Designing a minibinder against a UspA domain-containing protein

This site poses a problem of mixed chemistry. Lysines, arginines and acidic residues lie beside a proline-rich loop and exposed hydrophobic side chains, so a binder must negotiate charged and nonpolar surface at once. The target is a UspA domain-containing protein from Desulfobulbaceae, and the binder has 94 residues.

Target sequence: MDDWQRFLIAMDKSETSRRAVRYVGNMARGLATKHIHLLHVYPEPPPDFYIKGGQLDRYQMLKDERAGLFLQDASIILEGMGINGRDISQQICMAEGKTISQTVLDIRKEGEFGTVVTGKRGVSKAEEFLFGSISNALARHARDFTAWIVG

Starting binder: SADKLIVEFLAYFSALENGKPYEGGAEELRERLKEVVKESDDDNEFLKVFFSMSVEEQRKLFRDMKDDLDEDEYDDVMSEFGAQMINAIRKLDQ

The predicted pose of the binder on its target:
């Protein structure tokens, strides 16, 4: 399988993430061989988390549970478009000691994904400024892979 | 030291988030953090923009985010800001 047929979808619960999933499903359904990896990366807890009595295991459990719901929804979308479930994988992880975008790029390299896809939220400057970090990192580092930014 | 700078950053960040004045040398701290960001990983472009803003612009950014984002999204943004800055500061000790 060529690496471009290995799709990494970096997603969250947003509608643009769901649109990215549908876009990949349309493009990949005609391929005889393909793999679609659905990835959610969440950050470490906020700086005041532990002072407020937070516990890391509970934080991770909640994040994993919420991500599991929208990654499963994405898998269902892809299967409904004719993608075989054996061609779909899911991963949820916390960005530990790294940025979210660096974590995405590391997973891309380890999994040899030649096509990286993300939805882009850009309804306000604040959202564009902060949620655009993955798409900006993909644009800067897309040397050995192709990035799809779905608006 | 990196530990001292992290404590100062957290106090500054908390003051901004709560709309309170920072009671230290804010100008000196902002310039120090700006230099840390400039010398660090290239994936912190939004930190570079953030520390080029005035304090009032930074406060407005936080207010706008609270109005525009749900609580979970806002917490993730604050987490990512904090993590990126702390990671950049810690690289000074290497």
């Amino acid at each position: 399988m060529d690496d471009w047929q290995r799709f990494l979808i970096a997603m969250d619960k947003s509608e643009t993430s769901r649109r990215a999933v549908r876009y990949v499903g349309n493009m990949a359904r005609g391929l005889a061989t393909k793999h679609i990896h659905l990835l959610h990366v969440y950050p470490e807890p906020p700086p005041d988390f532990y002072i407020k009595g937070g516990q890391l295991d509970r934080y991770q459990m909640l994040k994993d549970e919420r991500a599991g719901l929208f990654l499963q929804d994405a898998s269902i979308i892809l299967e409904g478009m004719g993608i075989n479930g054996r061609d779909i994988s899911q991963q949820i992880c916390m960005a530990e000691g790294k940025t979210i975008s660096q974590t995405v790029l590391d997973i891309r390299k380890e999994g040899e994904f030649g096509t990286v896809v993300t939805g882009k939220r850009g309804v306000s400057k604040a959202e564009e400024f902060l949620f655009g970090s993955i798409s900006n990192a993909l644009a800067r580092h897309a040397r050995d892979f192709t990035a799809w930014i779905v608006g | 030291s990196a530990d001292k700078l992290i404590v100062e950053f957290l106090a500054y960040f908390s003051a901004l988030e709560n709309g309170k004045p920072y009671e230290g040398g804010a100008e000196e701290l902002r310039e120090r953090l700006k230099e840390v960001v400039k010398e660090s990983d290239d994936d912190n472009e939004f930190l570079k923009v953030f520390f080029s803003m005035s304090v009032e612009e930074q406060r407005k950014l936080f207010r706008d985010m609270k109005d525009d984002l749900d609580e979970d999204e806002y917490d993730d943004v604050m987490s990512e800001f904090g993590a990126q800055m702390i990671n950049a500061i810690r690289k000074l000790d290497q």

However plausible they seem, all structures and binding effects here are computed, not measured. Each variant is made from the incumbent, the best design so far, and compared with it. Mutations are always in the binder.

After mutating aspartate 68 to histidine, how well does the binder bind?

Prediction: Probably about as well as before, so the incumbent stays. Asp68, in helix 4, hydrogen-bonds to the target's Ser124, whereas histidine only grazes Ser124 and Glu127. That hydrogen bond appears dispensable.

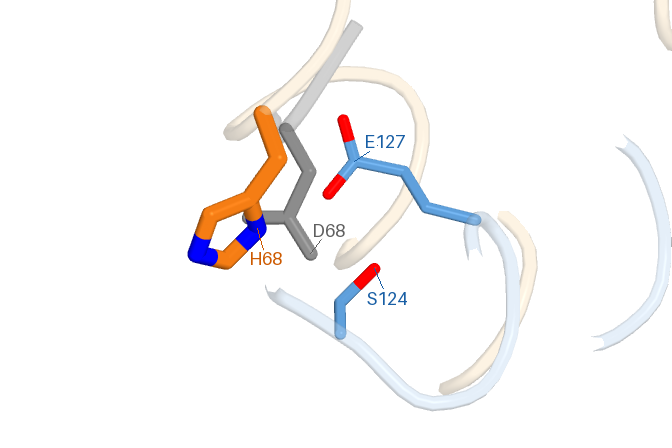
Aspartate 68 to histidine near Ser124 and Glu127, with the old side chain gray, the new one orange and target residues blue. Only one of the repeated predictions is pictured each time, with dashes for its possible hydrogen bonds; the text goes by what most predictions agree on, which may be fewer bonds.

Would you expect phenylalanine 13 to leucine, together with aspartate 72 to glutamate, to help the binder engage the target?

Prediction: Yes, it should help, and both mutations are carried forward. Asp72, in helix 5, forms salt bridges with the target's Lys63 and Arg66. Glutamate, one methylene longer, keeps these, reaches Lys13 too and lies against Arg66. Neither residue at binder position 13, in helix 1, makes lasting target contact. The longer acid is the likelier explanation, though the pair is not separated.

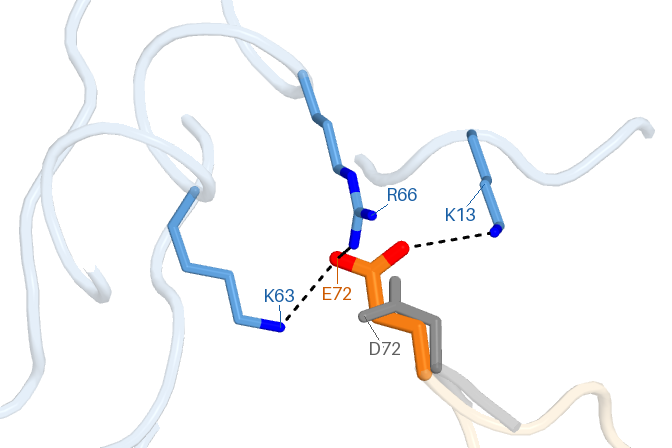
Aspartate 72 to glutamate, with the target's Lys13, Lys63 and Arg66.

What do glutamate 72 to arginine and aspartate 76 to serine together do to complex formation?

Prediction: Complex formation is strongly disfavoured, and the variant is dropped. No reliable binding arrangement emerges, so its contacts cannot be read. In the incumbent, Glu72 pairs with the target's basic cluster, while Asp76, a turn along helix 5, bridges to Lys63 and rests on Pro43. Removing both acids and adding a cation plausibly turns attraction into repulsion.

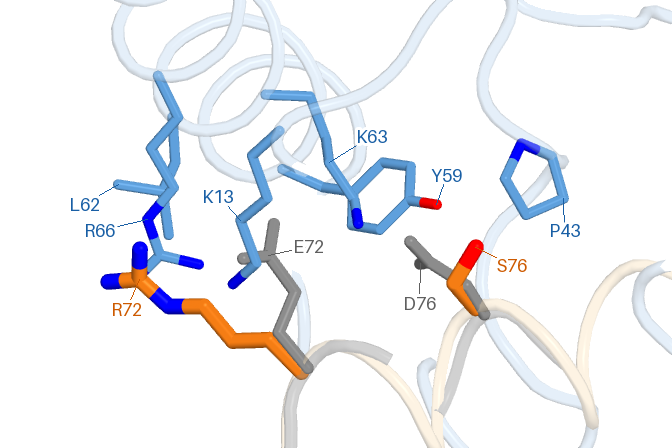
Glutamate 72 to arginine and aspartate 76 to serine, laid onto the earlier pose near the target's Lys13, Pro43, Lys63 and Arg66.

Does leucine 69 to valine, with aspartate 76 to threonine, compromise binding?

Prediction: Yes, it compromises binding, and the incumbent stands. Leu69, in the loop before helix 5, lies against the target's Glu127 and Phe131; the shorter valine merely brushes Ser124. Thr76 still meets Pro43 but cannot form the salt bridge to Lys63. The binder also shifts, losing its Asp70 bridge to the target's Lys13 and bringing like charges together. Either mutation could be responsible.

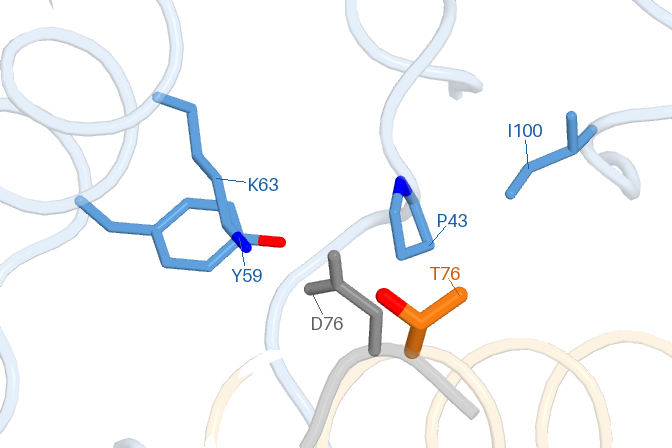
Aspartate 76 to threonine, with the target's Pro43, Tyr59, Lys63 and Ile100.

Is phenylalanine 46 to leucine, combined with glutamate 72 to alanine, a favourable change for binding?

Prediction: No, it is unfavourable and is not kept. In helix 3, Phe46 contacts the target's Phe129 and Leu130, while leucine contacts Phe129 and Ser133. Ala72 gives up the salt bridges to Lys13, Lys63 and Arg66. New contacts elsewhere with Phe129 do not compensate. The missing acid is a plausible cause, but the lost aromatic ring may matter too.

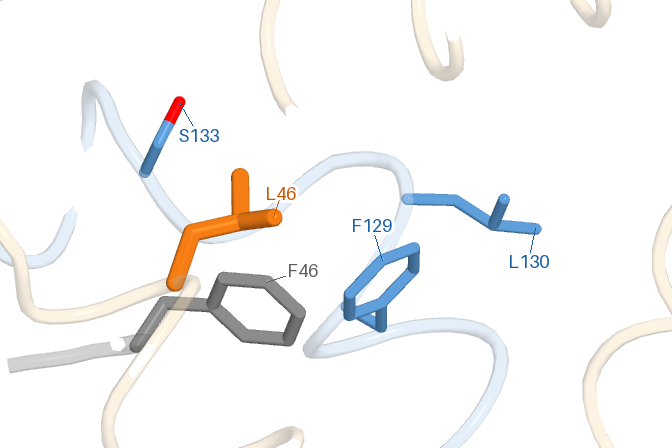
Phenylalanine 46 to leucine, with the target's Phe129, Leu130 and Ser133.

Could asparagine 87 to valine strengthen binding?

Prediction: Yes, it likely does, and this variant becomes the incumbent. Farther along helix 5, Asn87 skims the target's Gly97 and Lys98. Valine extends this light contact to Thr99 and Gln102, and the binder's Asp75 now meets the target's Pro46. A branched nonpolar group may suit this edge better than an amide that must shed water without gaining a hydrogen bond.

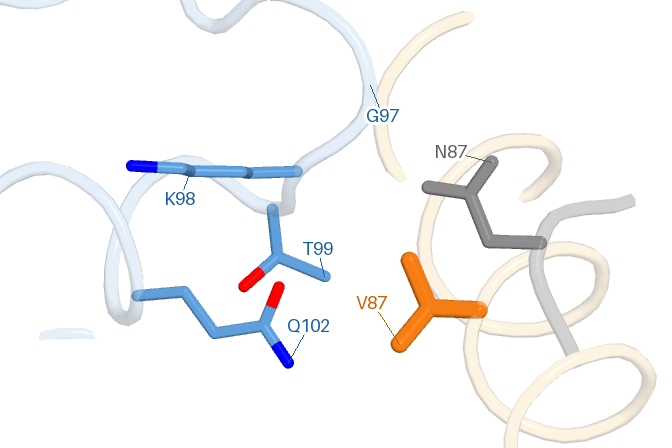
Asparagine 87 to valine, with the target's Gly97, Lys98, Thr99 and Gln102.

With serine 79 to glycine, how well does the binder bind?

Prediction: Probably better than before, so Gly79 is retained. Ser79, in helix 5, sits against the target's Pro43 and hydrogen-bonds to the backbone of Glu44 and Pro45. Glycine loses those bonds and only lightly touches the stretch from Pro43 to Pro46. The contacts do not explain the gain; perhaps removing the side chain lets the helix settle against this loop.

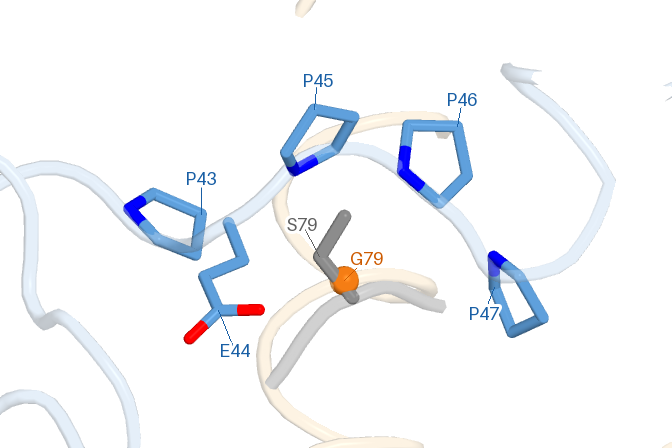
Serine 79 to glycine, beside the target loop from Pro43 to Pro47.

Should aspartate 43 to proline, together with valine 77 to phenylalanine, help engagement?

Prediction: Yes, it should help, and both mutations join the incumbent. In the loop before helix 3, proline forfeits Asp43's salt bridge to the target's Arg140 and hydrogen bond to His141. In helix 5, Val77 contacts the target's Leu130 and Phe131, whereas phenylalanine meets Ala126 and Phe129. The binder's Asn44 and Leu47 also close on Phe129, and Leu69 moves from Glu127 to Ala126, though Glu73 loses its bridge to the target's Arg121. Better enclosure of Phe129 may outweigh the polar losses, but this variant cannot apportion the credit.

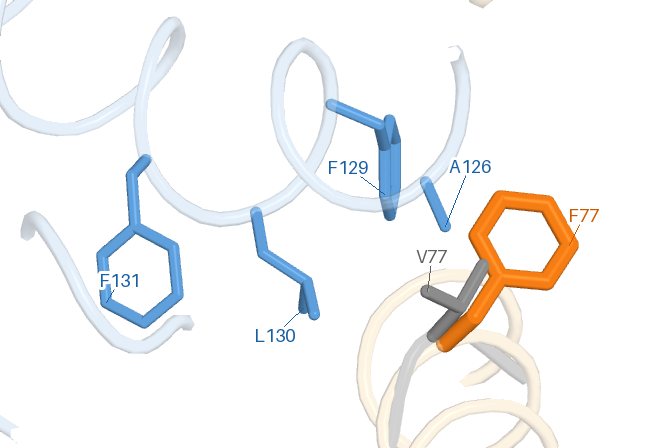
Valine 77 to phenylalanine, with the target's Ala126, Phe129, Leu130 and Phe131.

How does complex formation respond to leucine 61 to isoleucine plus valine 87 to alanine?

Prediction: It is disfavoured, and neither mutation is kept. Leu61, in helix 4, only grazes the target's Lys125, and isoleucine makes no lasting contact. Val87 by now rests against the target's Lys98 and Thr99, while alanine scarcely reaches Thr99. This fits a need for some nonpolar bulk at 87, although Ile61 could also disturb the binder's own packing.

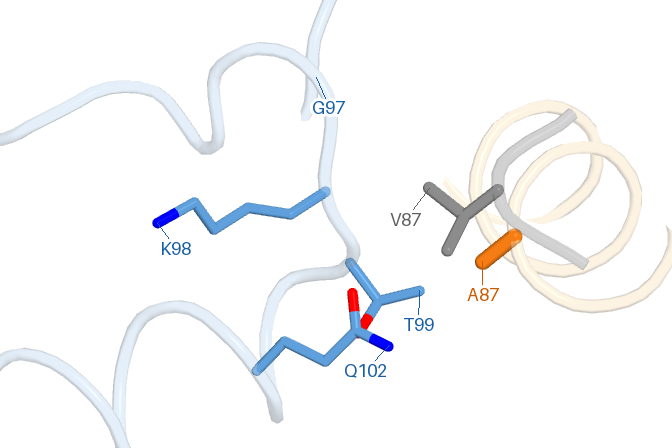
Valine 87 to alanine, with the target's Gly97, Lys98, Thr99 and Gln102.

Does phenylalanine 77 to leucine compromise binding?

Prediction: Yes, it does, so Phe77 stays. Leucine leaves the target's Ala126 and Phe129 for Leu130 and Phe131, the partners valine had. The binder's Asn44, Leu47 and Glu80 all lose contact with Phe129. This lone mutation suggests that hydrophobicity is not enough at 77: the aromatic ring seems to organise the packing around Phe129.

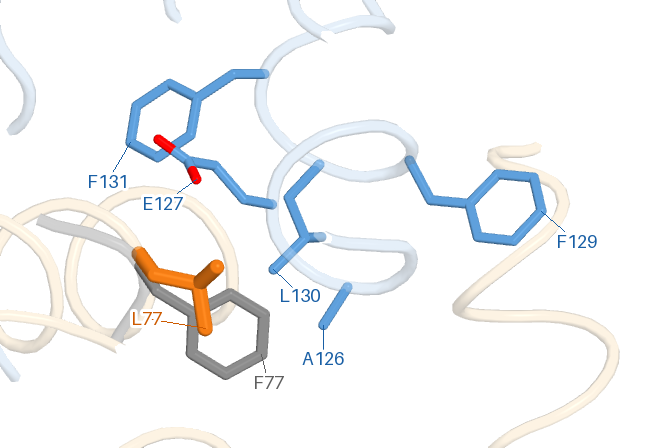
Phenylalanine 77 to leucine, with the target's Ala126, Phe129, Leu130 and Phe131.

Would asparagine 18 to threonine be favourable for binding?

Prediction: It is neutral, and the incumbent is unchanged. Neither side chain at this helix 1 position keeps contact with the target, so exchanging small polar groups probably goes unnoticed at the interface.

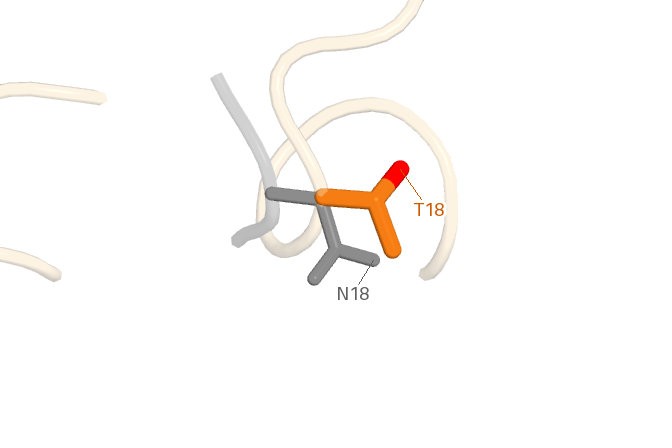
Asparagine 18 to threonine, with no target residue close enough to draw.

Could aspartate 42 to glutamate boost binding?

Prediction: No, binding likely stays level, and Asp42 remains. This loop residue forms a salt bridge with the target's Arg140 and leans on His141. Glutamate keeps the bridge and hydrogen-bonds to His141. Either acid reaches the arginine, which may be why extra length adds nothing evident.

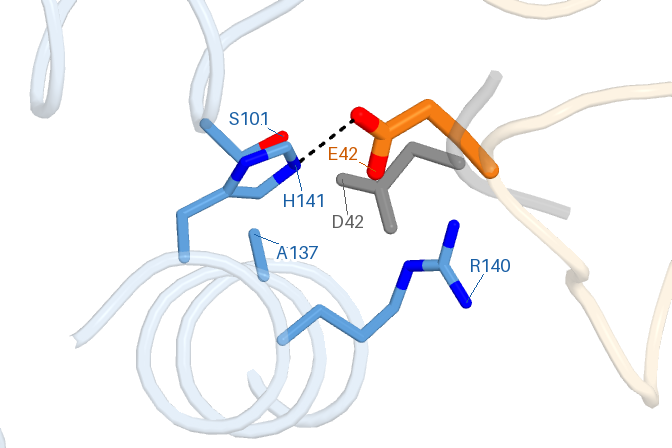
Aspartate 42 to glutamate, with the target's Arg140 and His141.

After aspartate 76 to glutamine and glutamine 84 to tyrosine, how well does the binder bind?

Prediction: Probably far less well, and the variant is discarded. Gln76 touches the target's Pro43 and Leu130 but lacks the salt bridge to Lys63. Tyr84, also in helix 5, keeps glutamine's contacts with the target's Thr99 and Phe129 and adds a hydrogen bond to Ser101. Meanwhile the binder's Val87 loses Lys98 and Thr99, and Leu69 loses Ala126. The bulky ring may unseat the helix, and the lost charge may hurt too. Each replacement of Asp76 has fared worse, though always alongside another mutation.

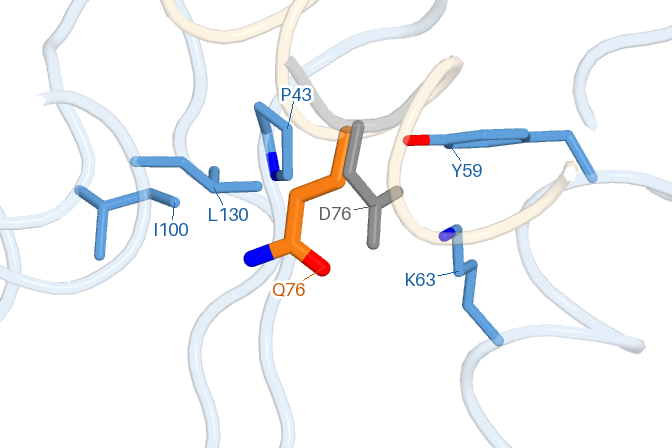
Aspartate 76 to glutamine, with the target's Pro43, Lys63 and Leu130.

Would you expect aspartate 68 to glutamate to aid engagement?

Prediction: No, engagement seems unaffected, and the mutation is not adopted. Asp68 has no persistent target contact in this incumbent, and glutamate just brushes Ser124 and Lys125. As with histidine, the position appears tolerant.

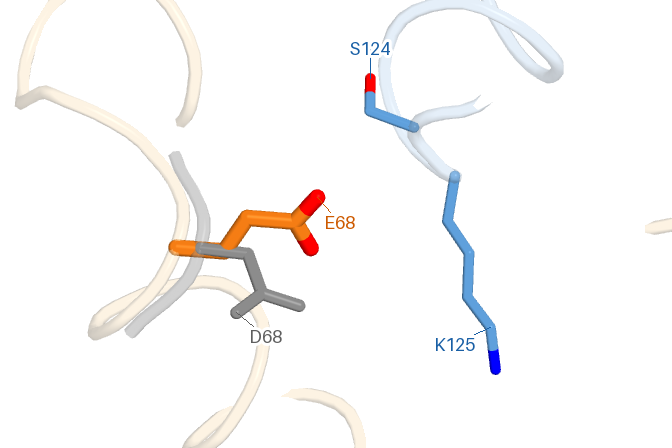
Aspartate 68 to glutamate, with the target's Ser124 and Lys125.

What is the effect of methionine 65 to aspartate on complex formation?

Prediction: Complex formation is strongly disfavoured, so Met65 stays. This helix 4 methionine lightly touches the target's Ala126. Aspartate grazes Lys125 without forming a salt bridge, and the binder's Leu69 loses Ala126. Such small contact changes hardly explain so large a drop. Methionine may support the binder's own hydrophobic packing, where a carboxylate would be costly.

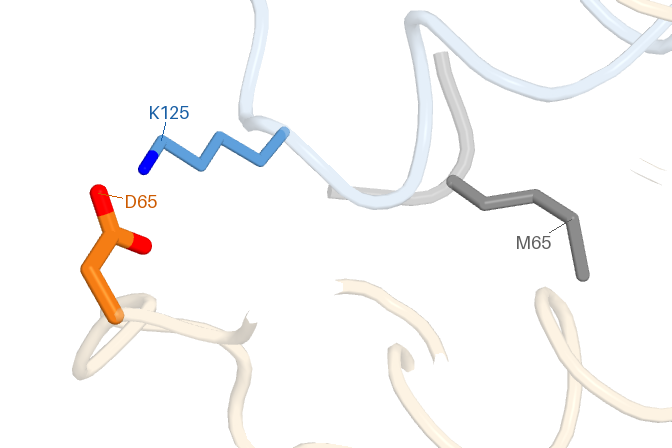
Methionine 65 to aspartate near the target's Lys125, with the old binder laid onto the new pose.

Does glutamate 73 to aspartate compromise binding?

Prediction: No, it matches the incumbent, which is retained. Glu73, in helix 5, sits near the like charge of the target's Glu127. The shorter aspartate avoids this and faintly contacts Lys13, suggesting that the repulsion costs little.

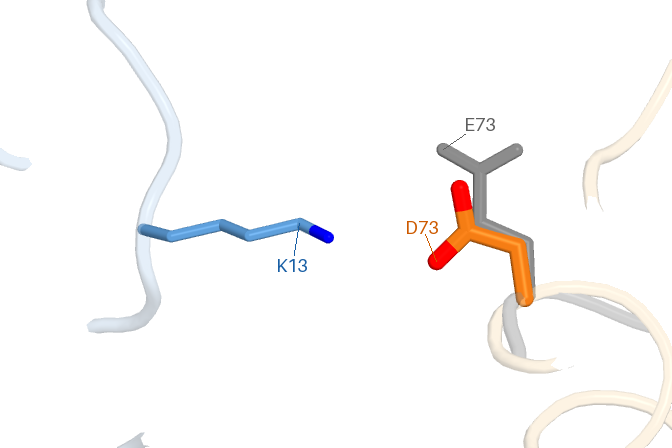
Glutamate 73 to aspartate, with the target's Lys13.

Is valine 49 to alanine a favourable change for binding?

Prediction: It is neither favourable nor harmful, and Val49 remains. Neither residue at this helix 3 position maintains target contact, and the binder apparently tolerates the smaller group.

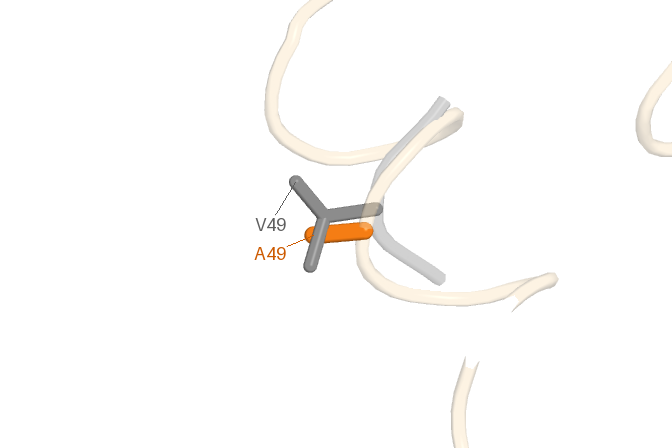
Valine 49 to alanine, with no target residue close enough to draw.

The best design overall carries Leu13, Pro43, Glu72, Phe77, Gly79 and Val87. It is predicted to bind far better than the starting design, with a confidently modelled interface.

Final binder: SADKLIVEFLAYLSALENGKPYEGGAEELRERLKEVVKESDDPNEFLKVFFSMSVEEQRKLFRDMKDDLDEEEYDDFMGEFGAQMIVAIRKLDQ

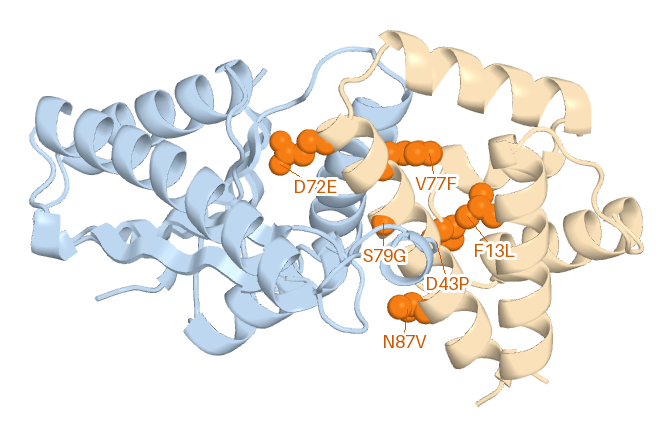
The final complex, with the target pale blue, the binder pale orange and side chains that differ from the start as orange spheres.

The predictions favour a binder that presents helix 5 to both the charged and the nonpolar parts of this site. They favour acids facing the target's basic cluster: glutamate at 72 to reach Lys13, Lys63 and Arg66, and probably aspartate at 76 for Lys63. Either acid at 42 serves the target's Arg140. Around the target's Phe129, they favour an aromatic ring at 77, supported by the binder's Phe46, Leu47 and Phe81, with Glu80 and Gln84 also reaching the target's Thr99. Glycine suits position 79 beside the proline-rich loop, and valine suits 87 against the target's Lys98 and Thr99.

Binder positions 18, 49, 68 and 73 tolerate the substitutions tried. The changes to avoid are aspartate in place of Met65, leucine in place of Phe77 and, on the evidence of paired mutations, removing or reversing the charge at 72 or 76, shrinking Leu69 or Val87, and placing tyrosine at 84.